# Mutating a nanobody against the bacterial toxin YoeB

The starting design is a 121-residue nanobody (VHH) modelled against the bacterial toxin YoeB.

Target sequence: MMEIKELRDDLKLYLKKHNLLKKYNKAKGLFENNPLHPSLNTEILEPKHRLIYSFRIDIQYRAIFLYIDDNEIEIIAITNHYK

Starting nanobody: EVQLVESGGRLVRTGGSLRLSCAASGRISSILQVGWFRQAPGKEREVVAAIRWSATPTWHADFVKGRFTISRDNAKNTVYLQMNSLKPEDTAVYYCAAAESPSGTGEYRYWGQGTQVTVSS

This is the structural model for those sequences.
Amino acid sequence: MMEIKELRDDLKLYLKKHNLLKKYNKAKGLFENNPLHPSLNTEILEPKHRLIYSFRIDIQYRAIFLYIDDNEIEIIAITNHYK
Amino acid sequence: EVQLVESGGRLVRTGGSLRLSCAASGRISSILQVGWFRQAPGKEREVVAAIRWSATPTWHADFVKGRFTISRDNAKNTVYLQMNSLKPEDTAVYYCAAAESPSGTGEYRYWGQGTQVTVSS
């Protein structure tokens, strides 16, 4: 079972500011149950050798993460993926 | 501080195999991931493969896919590059490099001295 490490305080504030807390918690639940859940669109970012990934929070926002061990990830950024 | 020492580079024939080792020492707990790089004379250094220190994810460049495999043995604090089906184009100095956990971005701050791999026709 996958686990997302507790968010840094700055990321929590970012999610609050953009009214994303409920959406993030929903995406977190999906990810922890199945990282490949279709609605997440989990993907590796370029350059791929850095092993940095993202999953969708909603239509505009993605969480950027890395694996810290086989069962745990850390969110390192939230991006506005509007395009 | 993290120290990295490569070994295993030598002369091999086309089609041959070779395993490179990268031994890590010092502040091992700070290592996030290790990458193998190579540089041939007159060319830019290029990333060959990468492995997370404490997790399963790996990556291999397309030009080595199916031929090279990165792996690790954490009991020995060592990362390996198994190189099969070697070609003259693989001739280069091979370096291992480590990225630290606090950076989180995969930036490689520590580098070994390099080991020469030469593939003859």

All structures and effects on binding described here are computed predictions, not measurements. Residues are numbered sequentially along each chain, not by an antibody scheme.

The nanobody sits mainly on its CDR2. Its Ala50 and Trp59, with framework Val47, surround target His49, and Trp59 also touches target Lys48. Binder Arg52 hydrogen-bonds to the backbone of target Leu51 and Tyr67, binder Pro57 rests on the same pair, and binder Ala55 and Thr56 meet target Asp69 and Asp70. From CDR1, Leu32 touches target Leu66, and Gln33 reaches target His49 and Arg50.

Each mutant is made from, and compared with, the best design so far, called the template.

## The three loops around target Arg50 and Asp69

A55S/P102R/S103D changes the CDR2 alanine lying against target Asp69 and two CDR3 residues with no steady target contact. Carrying these mutations, the binder is predicted to bind worse than the template. It cannot be placed reliably on the target, so there are no contacts to explain the loss.

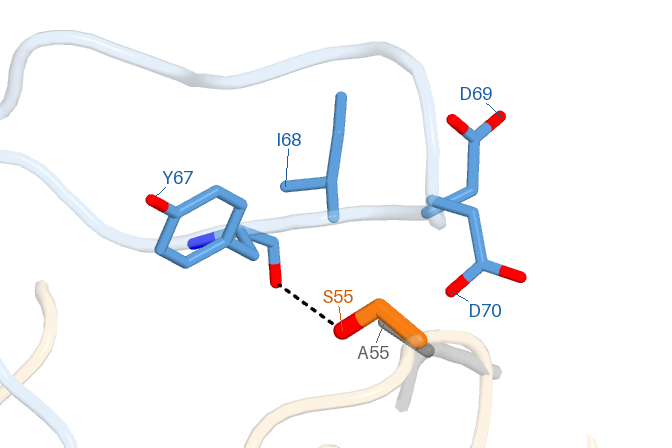
A55S beside target Tyr67, Ile68, Asp69 and Asp70, with the old side chain gray, the new one orange and the target's residues blue. Here and below, any dashes link polar atoms that lie close in one sampled model; only those that persist from model to model count as bonds in the text.

Q33W replaces the CDR1 glutamine that hydrogen-bonds to the backbone of target His49 and leans on target Arg50. Predicted binding deteriorates sharply, and the binder's position becomes uncertain. The indole may be too bulky for this spot.

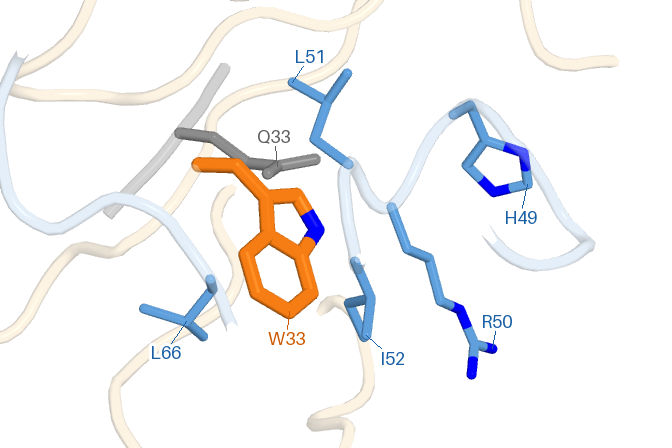
Q33W beside target His49, Arg50, Leu51, Ile52 and Leu66.

Q33P/A55S/P102R changes the same glutamine, the alanine on target Asp69 and the unengaged CDR3 proline. The predicted interface is better, and this mutant becomes the template. Pro33 rests on target Arg50 without the old hydrogen bond, Ser55 stays on target Asp69, and Arg102 forms a salt bridge with target Glu74. Binder Ile31 and Ser54 also gain contact with target Ile68, and binder Arg52 with target Leu66. A stiffer CDR1 and the new charge pair could both help, but no mutation is isolated.

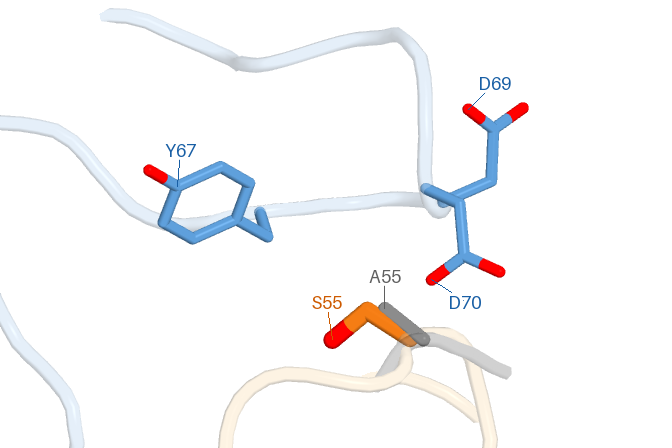
A55S beside target Tyr67, Asp69 and Asp70.

## Along target Arg50 and Leu51

R52V replaces the CDR2 arginine, which now hydrogen-bonds to the backbone of target Arg50 and Leu51 and lies against target Leu51 and Leu66. Placed in the template, it shifts predicted binding strongly for the worse. Val52 keeps only the contact with target Leu51, while binder Gly104 and Tyr108 lose hydrogen bonds to target Arg50 and His49. A valine side chain cannot donate hydrogen bonds, and losing the arginine seems to loosen CDR3 too.

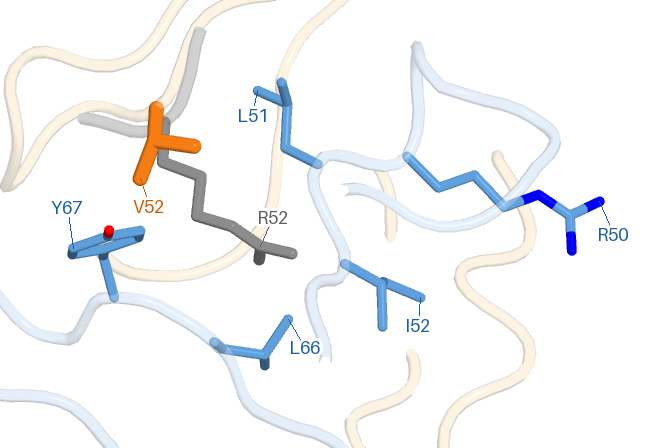
R52V beside target Arg50, Leu51, Ile52, Leu66 and Tyr67.

P33I/I51F/R52F puts hydrophobic residues in place of that arginine, the proline on target Arg50, and binder Ile51, which grazes target Leu51. The model estimates that binding is greatly diminished and finds no dependable arrangement. Loss of the arginine's hydrogen bonds is one plausible cause.

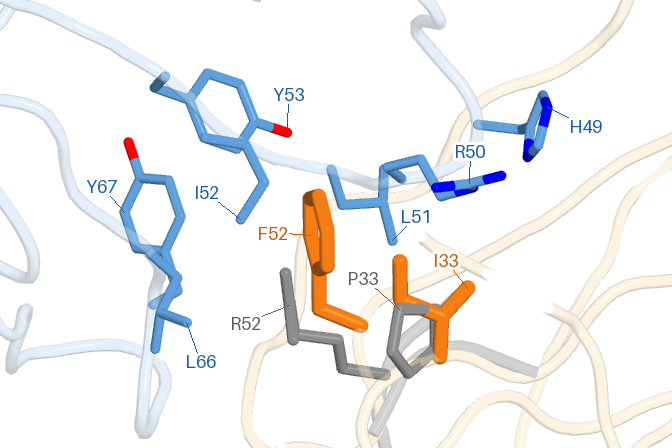
R52F and P33I, laid onto the earlier design's pose, beside target His49 to Tyr53, Leu66 and Tyr67.

G106L adds a side chain to a CDR3 glycine whose backbone hydrogen-bonds to target Arg50. The prediction is that it renders the binder less potent. Leu106 keeps that bond and adds packing against target Arg50 and Ile52, but the binder loses the Arg102 salt bridge and hydrogen bonds from Gly104 and Tyr108. Making room for leucine probably displaces the loop, costing more than the packing returns.

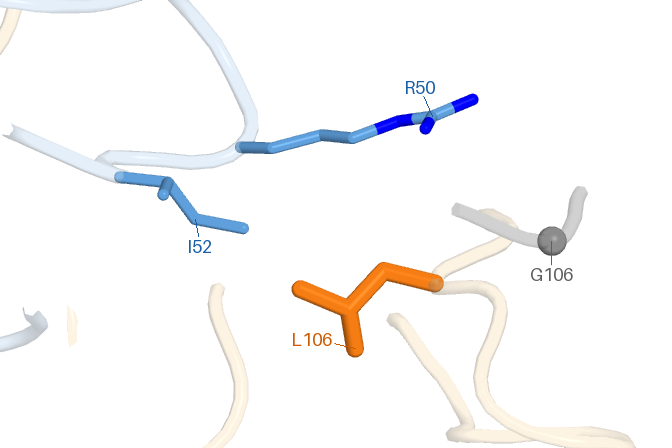
G106L beside target Arg50 and Ile52.

P33A replaces the CDR1 proline resting on target Arg50. With alanine there, the binder is predicted to bind far worse and has no well-defined placement. Proline's ring restricts the backbone, which may hold the loop in a shape that alanine cannot maintain.

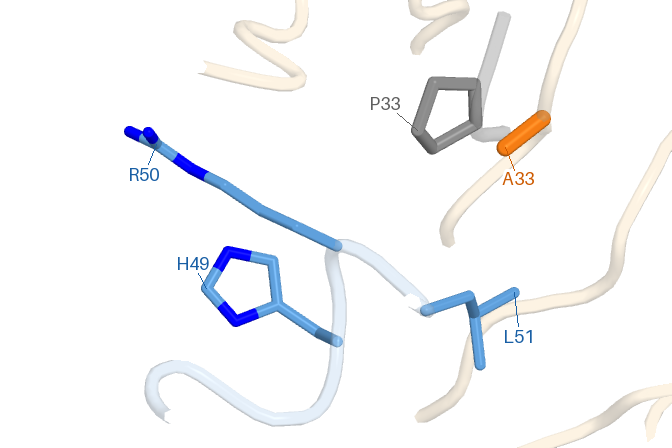
P33A beside target His49, Arg50 and Leu51.

## CDR2 and its neighbours, from target Leu51 to Asp70

R52Y/S54I/S103L changes the arginine on target Leu51, the CDR2 serine bonded to the backbone of target Ile68, and a CDR3 serine that brushes target Arg50, Ile52 and Ile76. Computed binding falls steeply, leaving no trustworthy model of the complex. Removing two side chains that bond to the target's backbone is a likely reason.

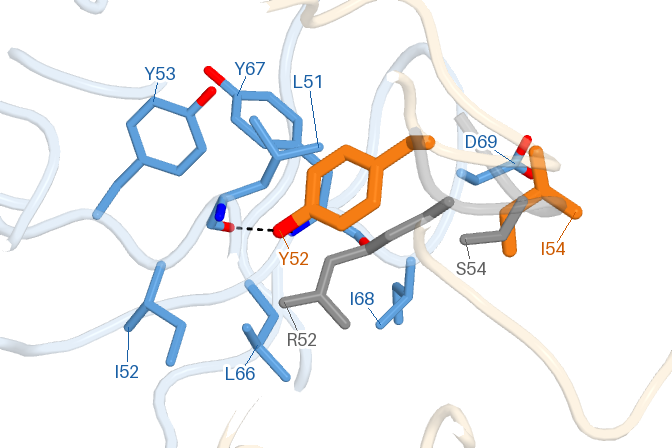
R52Y and S54I beside target Leu51 to Tyr53 and Leu66 to Asp69.

P33L/S54N/S55G alters the binder residues that meet target Arg50, Ile68 and Asp69, respectively. The predicted interface is far worse than the template's, and its geometry is unresolved. Removing a proline and adding a glycine could loosen both loops, though the effects cannot be separated.

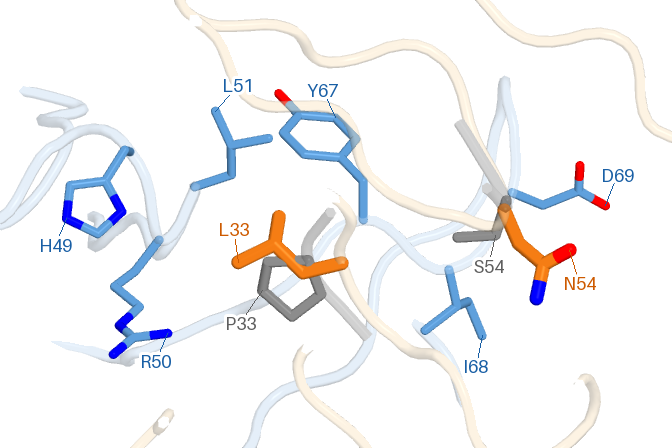
S54N and P33L beside target His49 to Leu51 and Tyr67 to Asp69.

I51W enlarges the CDR2 isoleucine that grazes target Leu51. Placed in the template, it shifts predicted binding favorably and is carried forward. Trp51 makes equally marginal contact, so the contacts do not explain the gain.

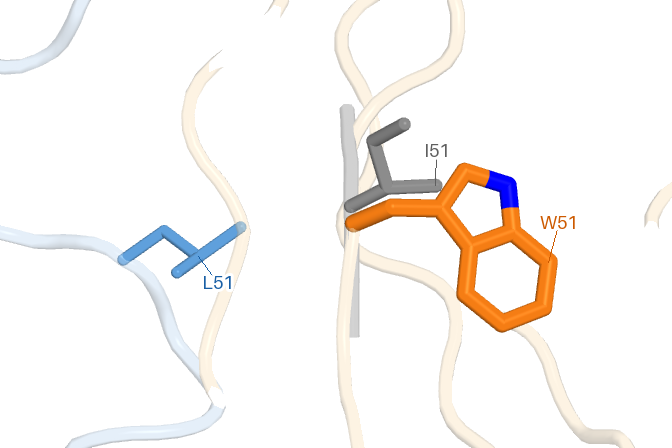
I51W beside target Leu51.

A50T/T56N/T105Q changes the CDR2 alanine on target His49, the CDR2 threonine bonded to target Asp70 through both backbone and side chain, and a CDR3 threonine whose backbone bonds to target Arg50. The model estimates a large loss of binding and cannot settle on a placement. Crowding at target His49 or a poorer fit to target Asp70 could be responsible.

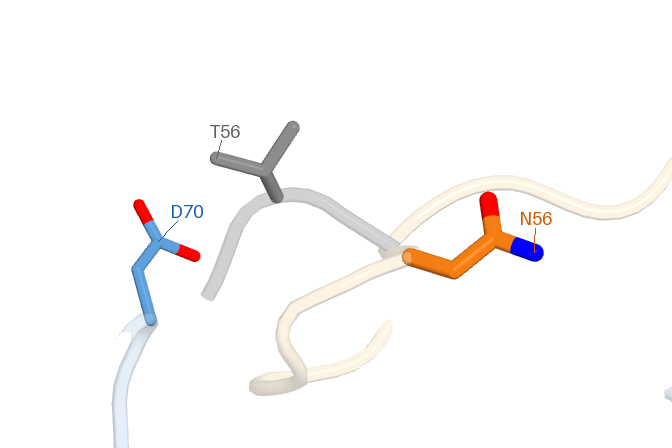
T56N, laid onto the earlier design's pose, beside target Asp70.

R52Q substitutes a shorter, neutral polar residue for the arginine bonded to the backbone of target Arg50 and Leu51. It is expected to make the binder much less potent, and no reliable complex emerges. Polarity alone seems insufficient: together with R52V, this suggests a need for arginine's reach and its charged, hydrogen-donating tip.

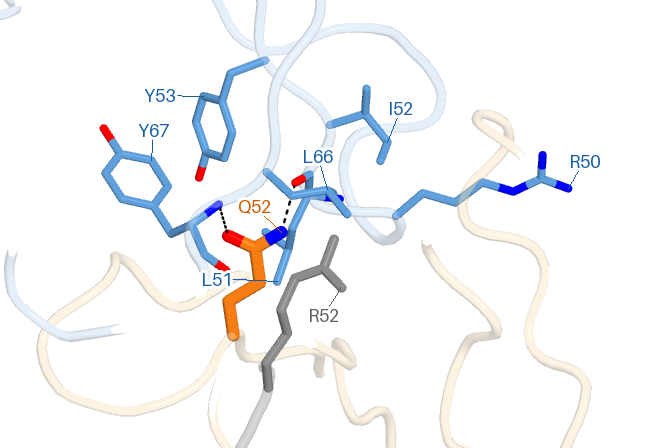
R52Q beside target Arg50 to Tyr53, Leu66 and Tyr67.

## CDR3 near target Ile76 and His49

W51I/T58L/S103D restores the binder's Ile51 and replaces its Thr58 and Ser103. The old CDR2 residues only skim target Leu51, and the serine only skims target Arg50, Ile52 and Ile76. Carrying these mutations, the binder is predicted to bind better and becomes the template. Ile51 and Leu58 remain marginal to target Leu51, Asp103 lightly touches target Ile52, Leu66 and Ile76, and binder Arg52 loses its packing on target Leu66. These contacts do not account for the gain. S103D has now appeared in both a losing and a winning mutant, so its own effect is unknown.

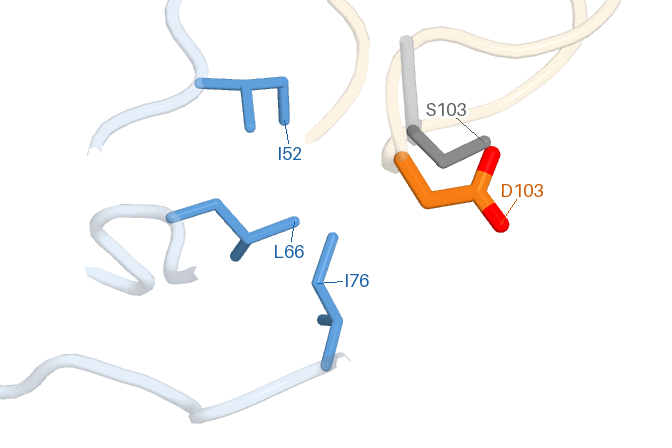
S103D beside target Ile52, Leu66 and Ile76.

Y108F removes the hydroxyl from a CDR3 tyrosine that hydrogen-bonds to the backbone and side chain of target His49 and lies against target His49 and Arg50. Predicted binding deteriorates greatly. Phe108 retains only the packing on target His49, and binder Thr105 loses its backbone bond to target Arg50. The hydroxyl probably both grips the histidine and positions the loop.

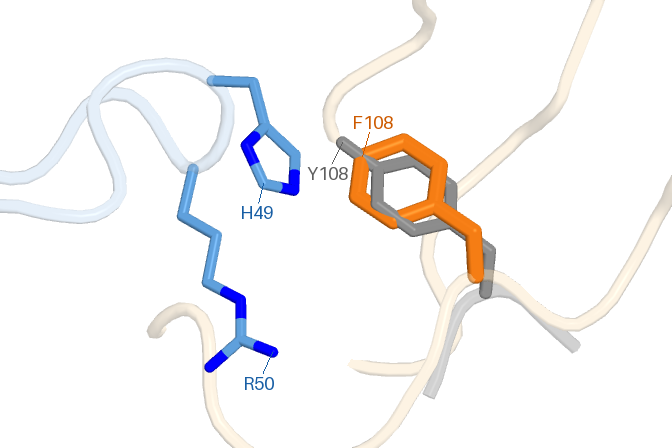
Y108F beside target His49 and Arg50.

## CDR2 at target Asp70 and CDR1 at target Arg50

T56G strips the side chain from the threonine that hydrogen-bonds to target Asp70. The predicted interface is worse than the template's. Gly56 keeps the backbone bond, binder Ser55 takes up a hydrogen bond to target Asp70, and binder Arg52 regains target Leu66, but binder Ser54 lets go of target Ile68. The loop appears to rearrange without fully replacing the threonine's contribution.

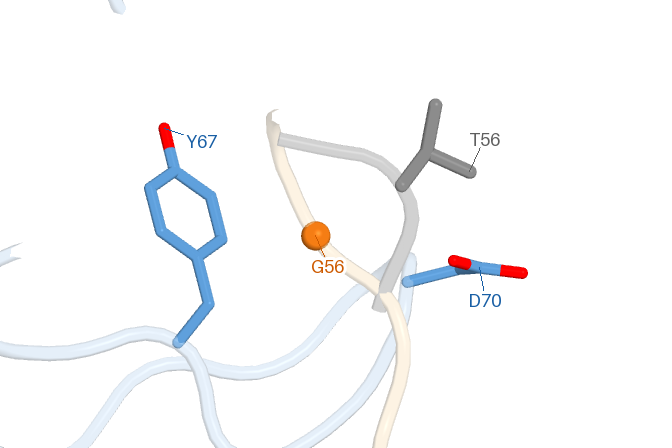
T56G beside target Tyr67 and Asp70.

P33G replaces the CDR1 proline, which in this template only brushes target His49 and Arg50. The mutation shifts modelled binding far in the unfavorable direction, with no clear docking position. So large an effect from so light a contact points to backbone shape, which glycine restrains least.

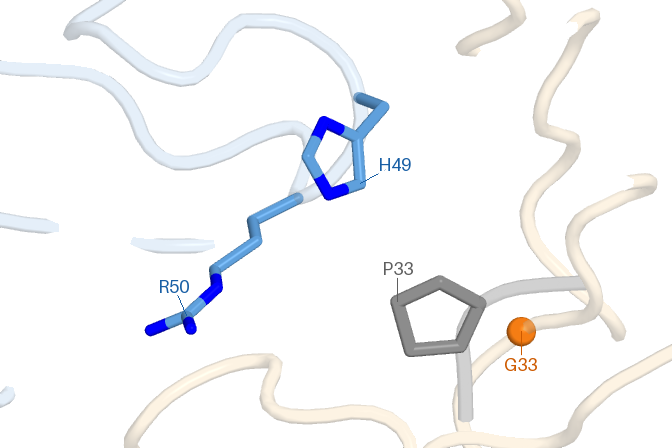
P33G beside target His49 and Arg50.

P33A puts alanine at the same lightly touching position, now in the current template. The model again estimates greatly diminished binding. Ala33 grazes target Leu51, and binder Ala50 and Pro57 gain contact with target Leu51 and Tyr53, respectively. However, binder Ile31 leaves target Leu66 and Ile68, and binder Ser54 loses its bond to target Ile68. This supports the inference that proline holds its neighbours against the target's strand.

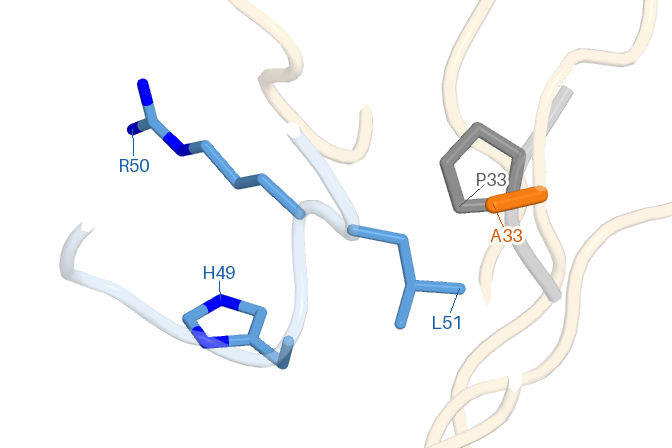
P33A beside target His49, Arg50 and Leu51.

## The whole interface

The best design is the starting nanobody with Q33P/A55S/T58L/P102R/S103D. It is predicted to bind far better than the start, and its interface is modelled with confidence.

Final nanobody: EVQLVESGGRLVRTGGSLRLSCAASGRISSILPVGWFRQAPGKEREVVAAIRWSSTPLWHADFVKGRFTISRDNAKNTVYLQMNSLKPEDTAVYYCAAAESRDGTGEYRYWGQGTQVTVSS

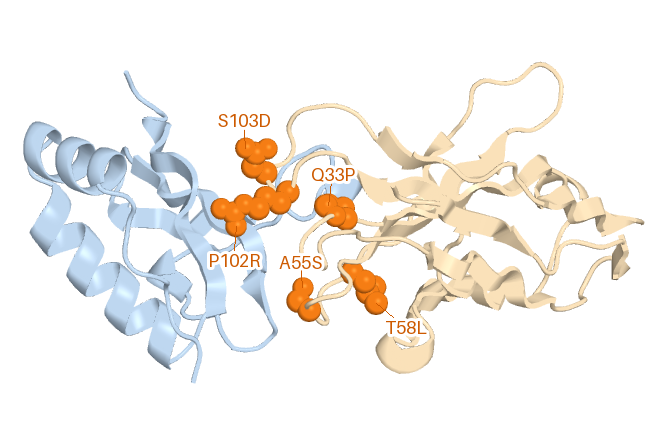
The final complex, with the target pale blue, the binder pale orange and the side chains that differ from the start as orange spheres.

The predictions favor a binder that hydrogen-bonds closely to the target's His49 to Leu51 stretch. That means arginine at 52 to reach the backbone, tyrosine at 108 with its hydroxyl on target His49, and binder Val47, Ala50 and Trp59 enclosing that histidine. The backbone of binder residues 104 to 106 holds target Arg50, with glycine preferred over leucine at 106.

Along target Leu66 to Asp70, the favored design has hydrophobic Ile31 and Pro57 and small hydroxyl side chains at 54 to 56, while its Arg102 pairs with target Glu74. Proline is strongly preferred at 33, probably for loop shape. Binder positions 51, 58 and 103 make little contact and appear to have room for change.

The predictions argue against replacing binder Pro33, Arg52 or Tyr108, removing the Thr56 side chain, or adding hydrophobic bulk at the expense of these polar contacts.